# Nanobody design against a bacterial DUF3024 domain-containing protein

Target, a bacterial DUF3024 domain-containing protein: MEFNSVQTQQIKQNMRLFTERLYPNGHIPDEFDVQYRTDNNNILIYQKQLVCPCGTPQTIEKQIARLTWSEADDNWQLFYVDNNKWQPYPDCPAGTLSALLKQVLDDKSDRFIFS

Starting nanobody, numbered sequentially along the chain: QVQLQESGGGLVQPGGSLRLSCAASGFPIRFFLMSWVRQAPGKGLEVVSDIRNRGSYIYYADSVRGRFTISRDNAKNTLYLQMNSLKPEDTAVYYCAKSVYYEGDWHITYRGPGTQVTVSS

The predicted pose of the binder on its target:
Amino acid sequence: MEFNSVQTQQIKQNMRLFTERLYPNGHIPDEFDVQYRTDNNNILIYQKQLVCPCGTPQTIEKQIARLTWSEADDNWQLFYVDNNKWQPYPDCPAGTLSALLKQVLDDKSDRFIFS
Amino acid sequence: QVQLQESGGGLVQPGGSLRLSCAASGFPIRFFLMSWVRQAPGKGLEVVSDIRNRGSYIYYADSVRGRFTISRDNAKNTLYLQMNSLKPEDTAVYYCAKSVYYEGDWHITYRGPGTQVTVSS
């Protein structure tokens, strides 16, 4: 199932604002450091970096967060990675897209690590 | 522009103390894993300490545990390293860094120019 055009625009707008909070004024050390993609009813947030400027460049990819749209509940649900498995965020894991993205940044339960 | 600028290094006698500061700009350090790394003369880089976004996880290398304390001030966007009971072996250039732990190794994604710490009689 793909997101419809309204959902797609909502996602793009929210992810732009989210990224701007991490790298204000476009001061990103790598062009595509923090990225997202959609997969069915999910938004997957990940971090992709080139490392080792004094040696062979190596791309490292780190999964950060998953936001899943629930048609049944008419809301989004937030997940984090623990031992390569997605787990529900321990506090207030469901809500609006903007509220959950704010929670990824505030992260009071300390589950999301940006590098 | 993303920038990290270290300060507070210098010459100190064994047993002395120094406090390093790292002013960050272009990104809010509170969201990122931040590290102090050092390079002694003729040696490779060693991760000295790491701190996570809320300070819930702090790592220290065995060589500095109990003597060094990492901290940060999110309002000033500044990372600190308090170094006590300094030894000649702590002589190195110290760098403030954004880093990632991958496949058993630390990899620096960005660092400042460093500050020299020399511990000598």
């Amino acid at each position: 199932m793909e997101f419809n055009s309204v959902q797609t625009q909502q996602i793009k707008q929210n992810m732009r604002l989210f990224t701007e909070r991490l790298y204000p004024n476009g001061h990103i050390p790598d062009e595509f450091d923090v990225q997202y993609r959609t997969d069915n009813n999910n938004i997957l947030i990940y971090q992709k970096q080139l490392v080792c400027p004094c040696g062979t460049p190596q791309t490292i990819e780190k999964q950060i967060a998953r936001l899943t749209w629930s048609e049944a509940d008419d809301n989004w649900q937030l997940f984090y990675v623990d031992n390569n498995k997605w787990q529900p965020y321990p506090d207030c894991p469901a809500g609006t897209l903007s509220a959950l993205l704010k929670q990824v940044l505030d992260d009071k339960s300390d589950r999301f690590i940006f590098s | 522009q993303v920038q990290l600028q270290e300060s507070g290094g210098g010459l100190v006698q064994p047993g002395g103390s120094l406090r390093l500061s790292c002013a960050a700009s272009g990104f809010p350090i509170r969201f990122f894993l931040m590290s102090w790394v050092r390079q002694a003369p003729g040696k490779g880089l060693e991760v000295v300490s790491d701190i996570r976004n809320r300070g819930s996880y702090i790592y220290y290398a065995d060589s500095v545990r109990g003597r060094f304390t990492i901290s940060r001030d999110n309002a000033k966007n500044t990372l600190y390293l308090q170094m006590n009971s300094l030894k000649p072996e702590d002589t190195a250039v110290y760098y403030c860094a954004k880093s990632v732990y991958y496949e058993g190794d630390w990899h620096i994604t960005y660092r400042g120019p460093g500050t020299q710490v020399t511990v000598s009689s």

All structures and changes in binding described here are computed predictions, not measurements.

## The CDR loops

The first variant is P28A+G55R+Y101E. In the starting binder, Pro28 of CDR1 rests on target Leu22, while Gly55 of CDR2 and Tyr101 of CDR3 make no lasting contact. Incorporating these mutations is predicted to boost affinity, and the variant becomes the working design.

Ala28 forms a backbone hydrogen bond with target Leu22, plausibly because alanine has the amide hydrogen that proline lacks. Arg55 lies against target Asp110, and Glu101 grazes target Ser115. Elsewhere, binder Phe32 reaches target Val34 and binder Lys98 forms a salt bridge with target Asp33, while binder Val2 and Ser56 lose their contacts. No single mutation can be credited.

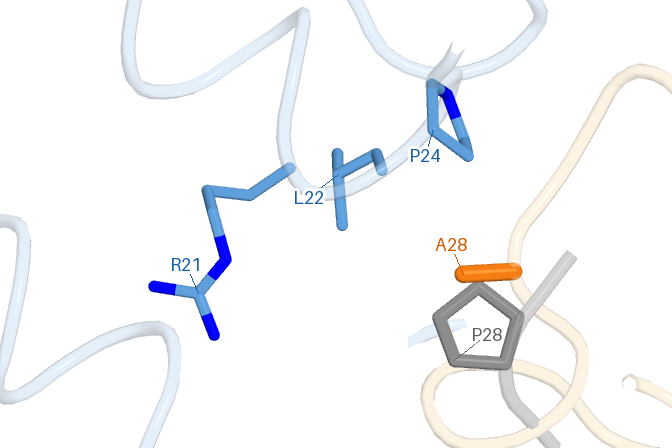
P28A beside target Arg21, Leu22 and Pro24, with the old side chain gray, the new one orange and target residues blue. In every panel, a dashed line is a polar contact in that particular model; the discussion ignores those that don't recur across predictions.

Next is R52T+N53Y+T109H. In CDR2, Arg52 brushes target Ile113 and Ser115, and Asn53 brushes target Phe114; in CDR3, Thr109 sits on target Gln49. The variant is dropped, as it is predicted to bind far worse. Thr52 has no stable partner, Tyr53 only skims target Asp110 and Phe112, and His109 lies against target Asp33. The two new rings may fit poorly, but their effects cannot be separated.

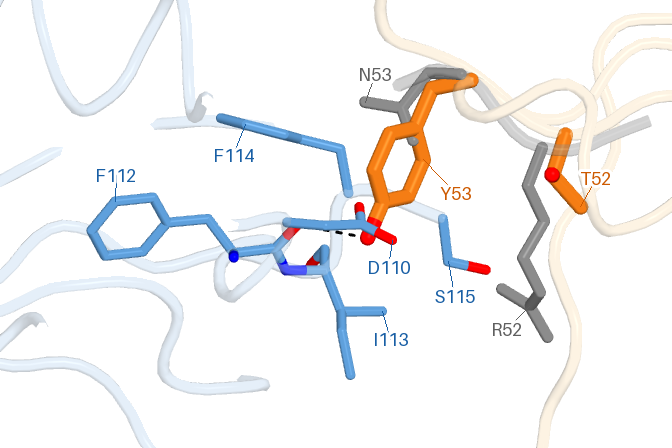
N53Y and R52T near target Asp110, Phe112, Ile113, Phe114 and Ser115.

## CDR1 and the patch around target Leu22

F31L+F32I+K98E changes binder Phe31, which touches target Leu22 and Leu105; binder Phe32, which touches target Tyr23, Val34 and Phe114; and the lysine paired with target Asp33. With these included, the binder is expected to fall far short of the working design. No reliable bound arrangement emerges. Smaller side chains could underfill the hydrophobic patch, and glutamate could repel target Asp33.

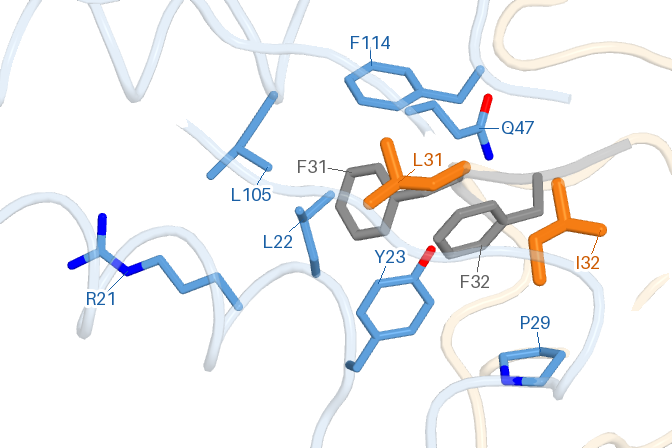
F31L and F32I among target Leu22, Tyr23, Leu105 and Phe114.

F31V+Y102A replaces the binder rings that lie on target Leu22 and Leu105 (Phe31) and target Ile60 (Tyr102). Incorporating the pair is predicted to reduce affinity sharply. The binder cannot be placed with confidence, so new contacts are unknown. Lost nonpolar surface in either loop could be responsible.

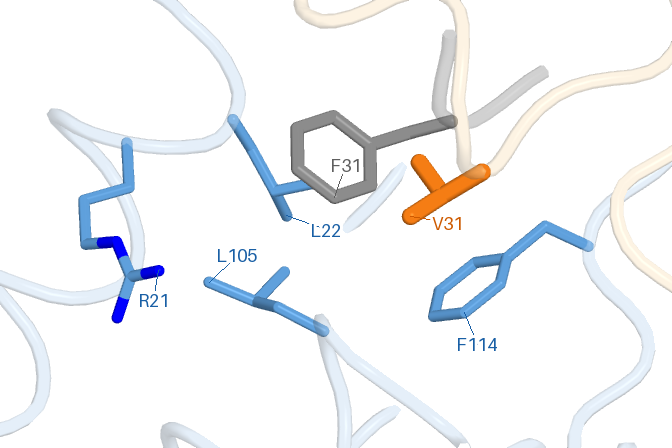
F31V with target Arg21, Leu22, Leu105 and Phe114.

F32Y+R54Y adds a hydroxyl to the binder ring that meets target Tyr23, Val34 and Phe114, and replaces the arginine resting on target Asp107. This variant is dropped: modelled binding is much weaker. Its position on the target is uncertain. Burying a hydroxyl may be costly, as may removing a positive charge beside an acidic target loop.

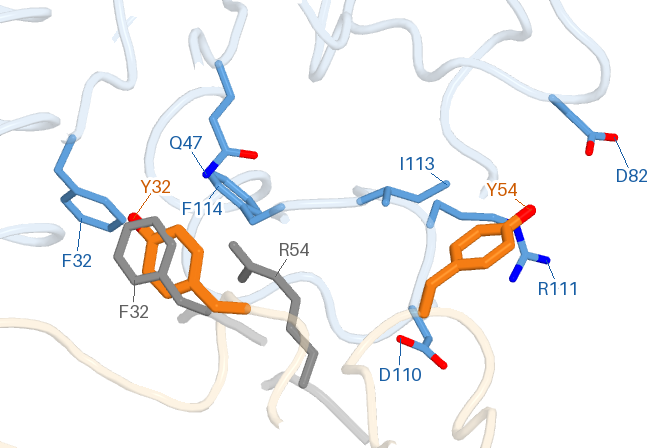
F32Y and R54Y with target Phe32, Gln47, Asp110, Ile113 and Phe114.

In F32V+Y102R+Y110F, binder Phe32 starts in that same hydrophobic cluster, Tyr102 lies on target Ile60, and Tyr110 has no steady partner. As long as these mutations are present, the binder is predicted to trail the working design badly. There is no dependable structure to interpret, though losing two contacting rings is a plausible cause.

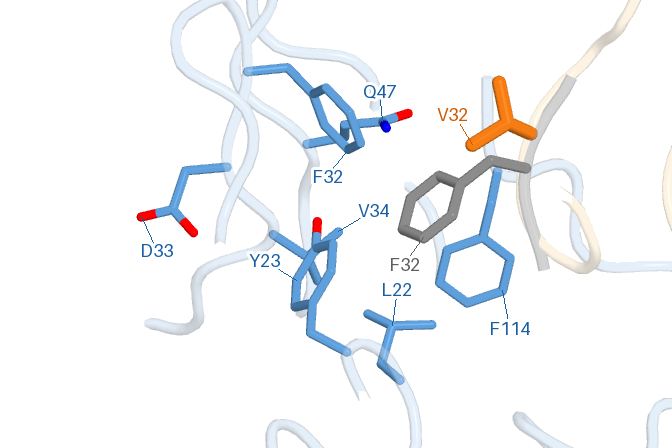
F32V with target Leu22, Tyr23, Val34 and Phe114.

F31I changes only the binder ring that spans Leu22 and Leu105, both in target helices. Incorporating it is predicted to reduce affinity greatly. Ile31 keeps target Leu22 and touches Phe114 but no longer reaches Leu105, and binder Arg54 leaves target Asp107. Hydrophobicity alone seems insufficient here; the site probably needs phenylalanine's reach and flat face.

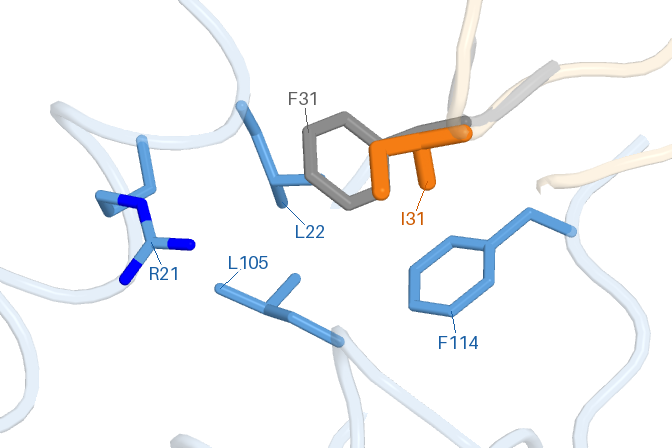
F31I beside target Arg21, Leu22, Leu105 and Phe114.

A28Y enlarges a binder residue whose only contact is a backbone hydrogen bond to target Leu22. The variant is dropped, with weaker predicted binding. Tyr28 keeps that bond and spreads over target Arg21, Leu22, Tyr23 and Pro24, while binder Val2 regains target Pro29. These contacts do not explain the decline: touching more of the target need not improve a design.

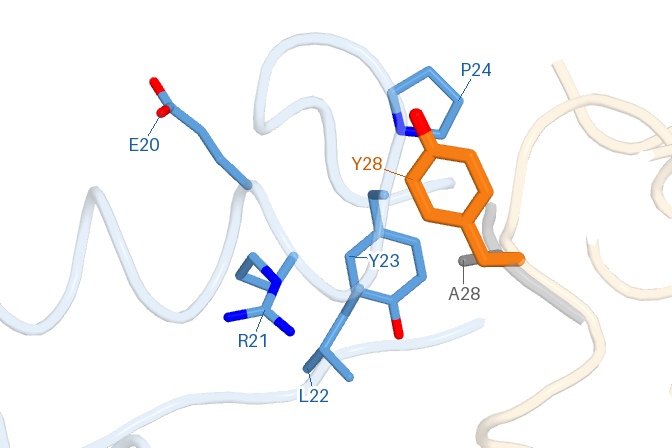
A28Y alongside target Glu20, Arg21, Leu22, Tyr23 and Pro24.

F32H puts an imidazole in place of the binder's phenyl ring against target Tyr23, Val34 and Phe114. With it included, the binder is expected to underperform the working design by a wide margin. No trustworthy complex results. Histidine is smaller and more polar, so it likely suits these nonpolar neighbors poorly despite being aromatic.

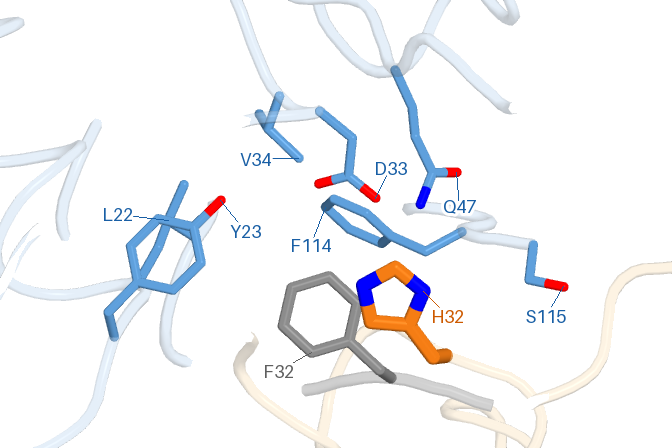
F32H with target Tyr23, Asp33, Val34 and Phe114.

F27Y+F31P alters binder Phe27, which leans on target Tyr23, and Phe31, on target Leu22 and Leu105. Incorporating both is predicted to cut affinity steeply. Tyr27 keeps target Tyr23 and adds the target's own Phe32. Pro31 contacts target Phe114, including a backbone hydrogen bond, but leaves both leucines. Among other shifts, binder Phe32 trades target Tyr23 for Leu22. The loss of target Leu105 echoes F31I and may contribute, although neither mutation is isolated.

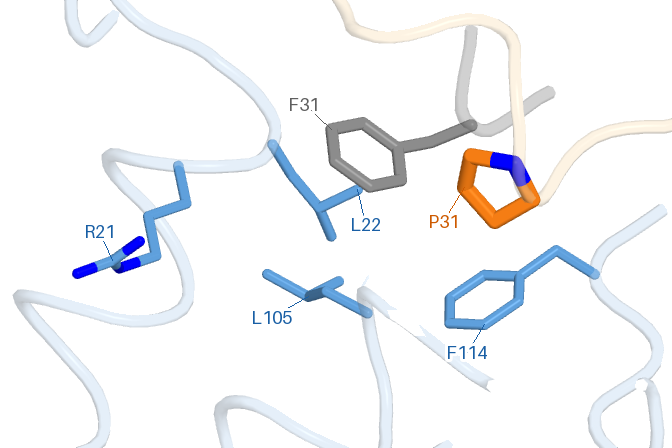
F31P near target Arg21, Leu22, Leu105 and Phe114.

## Around the target's C-terminal tail

R52E reverses the charge of a CDR2 residue that lightly touches target Ile113 and Ser115. The variant brings no predicted gain or loss, and the working design keeps Arg52. Glu52 still grazes target Ile113, suggesting that this position is too loosely engaged for charge to matter much.

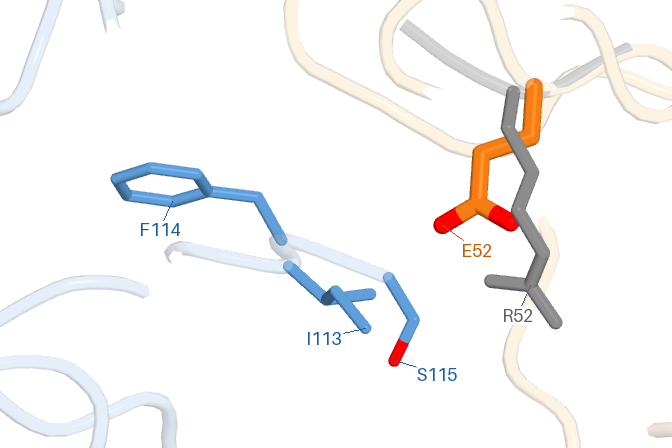
R52E beside target Ile113, Phe114 and Ser115.

A28F+F32I changes binder Ala28, backbone-bonded to target Leu22, and binder Phe32, set against target Tyr23, Val34 and Phe114. As long as both are included, the binder is predicted to lag far behind the working design. Its placement is unresolved. An added ring at position 28 apparently cannot make up for one removed at 32, and may carry its own cost.

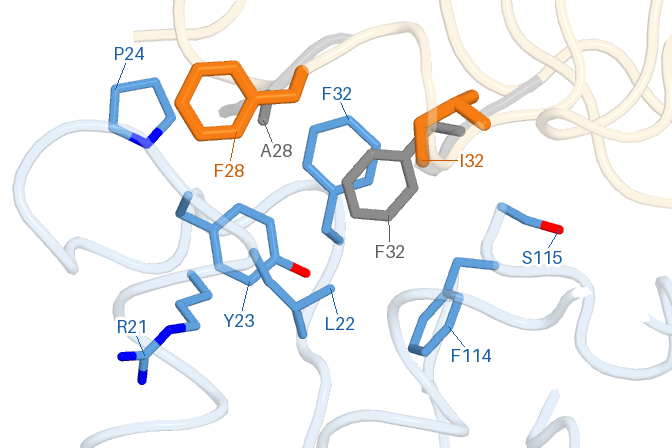
F32I and A28F with target Leu22, Tyr23, Pro24 and Phe114.

## CDR3 and the target strands

H107Y changes a CDR3 histidine that rests on Val51 in a target strand. Incorporating it is predicted to boost affinity, and it joins the working design. Tyr107 covers target Pro53 as well as Val51. Binder Arg54 also gains a salt bridge to target Asp110, and binder Glu101 a backbone hydrogen bond to target Lys62. The larger ring probably matches this nonpolar surface better.

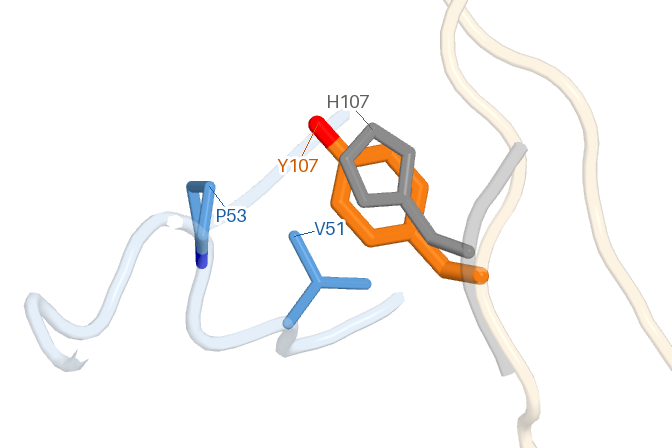
H107Y with target Val51 and Pro53.

In N53G+V100I, binder Asn53 starts out hydrogen-bonded to the backbone of target Phe112, and Val100 touches target Ile60 and Ser115. This variant is a keeper: it is predicted to bind better and becomes the working design. Ile100 retains both partners and adds target Gln47, Gln49 and Lys62, while Gly53 only skims target Asp110 and Ile113.

Binder Ala28 gains target Pro24, binder Phe31 forms a backbone hydrogen bond with target Phe114, and binder Arg54 exchanges bonds to the backbone of target Asp106 and Asp107 for one to Val104. Isoleucine may fill spare room against the strands, and glycine may let CDR2 resettle, but neither is tested alone.

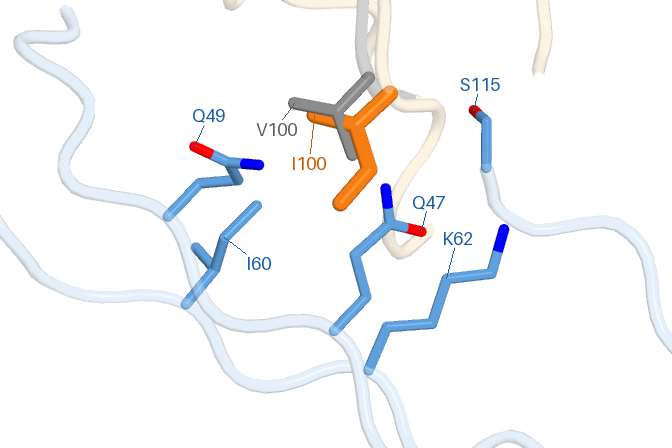
V100I among target Gln47, Gln49, Ile60, Lys62 and Ser115.

## Contacts across the three loops

F27S+R55T+Y102F involves binder Phe27 on target Tyr23, Arg55 in a salt bridge with target Asp110, and Tyr102 on target Ile60 and Lys62. With these included, the binder is expected to be far weaker than the working design. Ser27 and Phe102 keep the same partners. Thr55 hydrogen-bonds to target Asp110 but cannot form the salt bridge, and binder Arg54 and Tyr57 lose contacts with that aspartate. The thinner CDR2 network or the lost ring at position 27 could account for the drop.

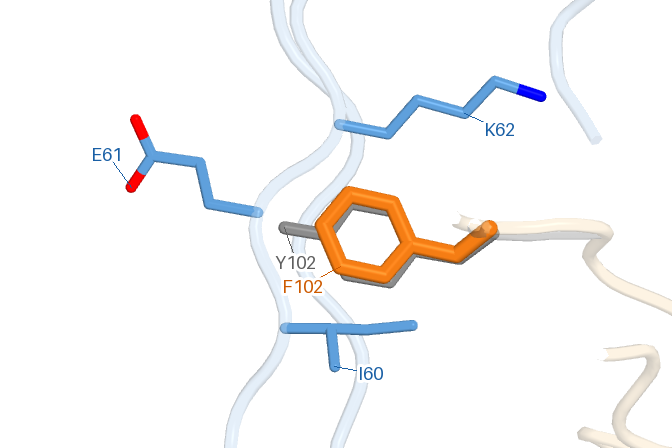
Y102F beside target Ile60, Glu61 and Lys62.

S56G removes a CDR2 side chain that has no persistent target contact. Incorporating it is predicted to leave affinity about the same, so Ser56 stays. Gly56 makes no steady contact either, consistent with a position that contributes little.

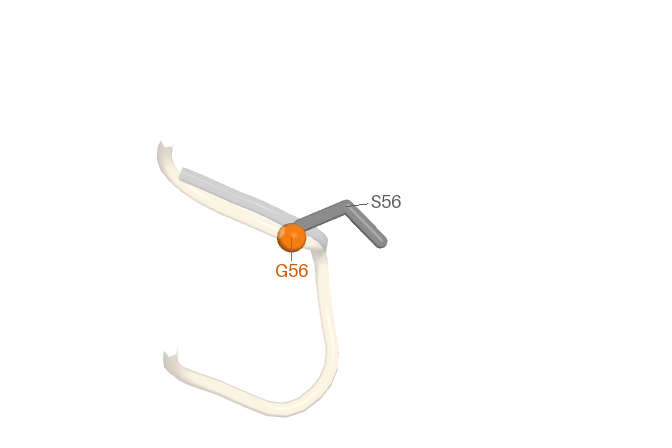
S56G, with no target residue close enough to draw.

F32I by itself replaces the binder ring that now touches target Leu22, Tyr23, Val34 and Phe114. The variant is dropped, with far worse predicted binding. No reliable bound structure is obtained. Together with F32H, this suggests that neither a nonpolar side chain nor a ring is enough on its own, and that the site prefers both in one residue.

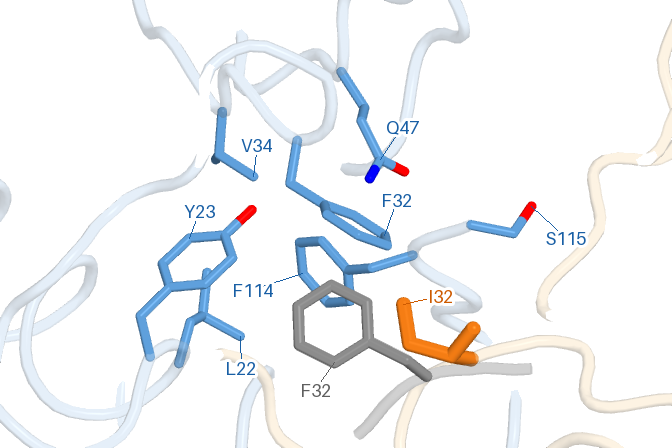
F32I with target Leu22, Tyr23, Val34 and Phe114.

## The whole interface

The best design carries P28A+N53G+G55R+V100I+Y101E+H107Y. It is predicted to bind far better than the starting nanobody, and its interface is modelled with confidence.

Final sequence: QVQLQESGGGLVQPGGSLRLSCAASGFAIRFFLMSWVRQAPGKGLEVVSDIRGRRSYIYYADSVRGRFTISRDNAKNTLYLQMNSLKPEDTAVYYCAKSIEYEGDWYITYRGPGTQVTVSS

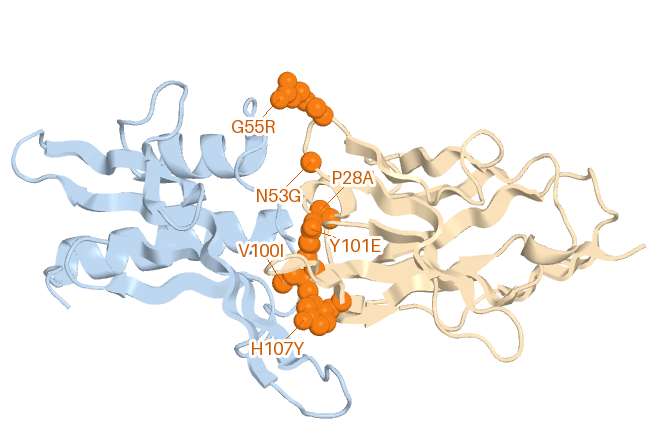
The final complex, with the target pale blue, the binder pale orange and side chains that differ from the start as orange spheres.

The predictions favor phenylalanine at binder positions 31 and 32, covering target Leu22, Tyr23, Val34, Leu105 and Phe114. Every variant that replaces either fares far worse, including the single mutations F31I, F32H and F32I. Backbone hydrogen bonds flank these rings, from binder Ala28 to target Leu22 and from binder Phe31 and Leu33 to target Phe114. At position 28, small alanine is preferred to tyrosine.

In CDR3, the predictions favor large side chains with nonpolar surface against the target strands: Tyr107, supported by a single mutation, and Ile100 and Tyr102, supported only in combinations. The favored design also meets the target's acidic residues with positive ones, placing binder Arg54 and Arg55 at target Asp107 and Asp110, and binder Lys98 at target Asp33.

Binder positions 52 and 56 tolerate the single mutations tried. The changes to avoid are smaller or more polar residues at 31 and 32, bulk at 28 and, less certainly, removal of the positive charges facing the target's aspartates.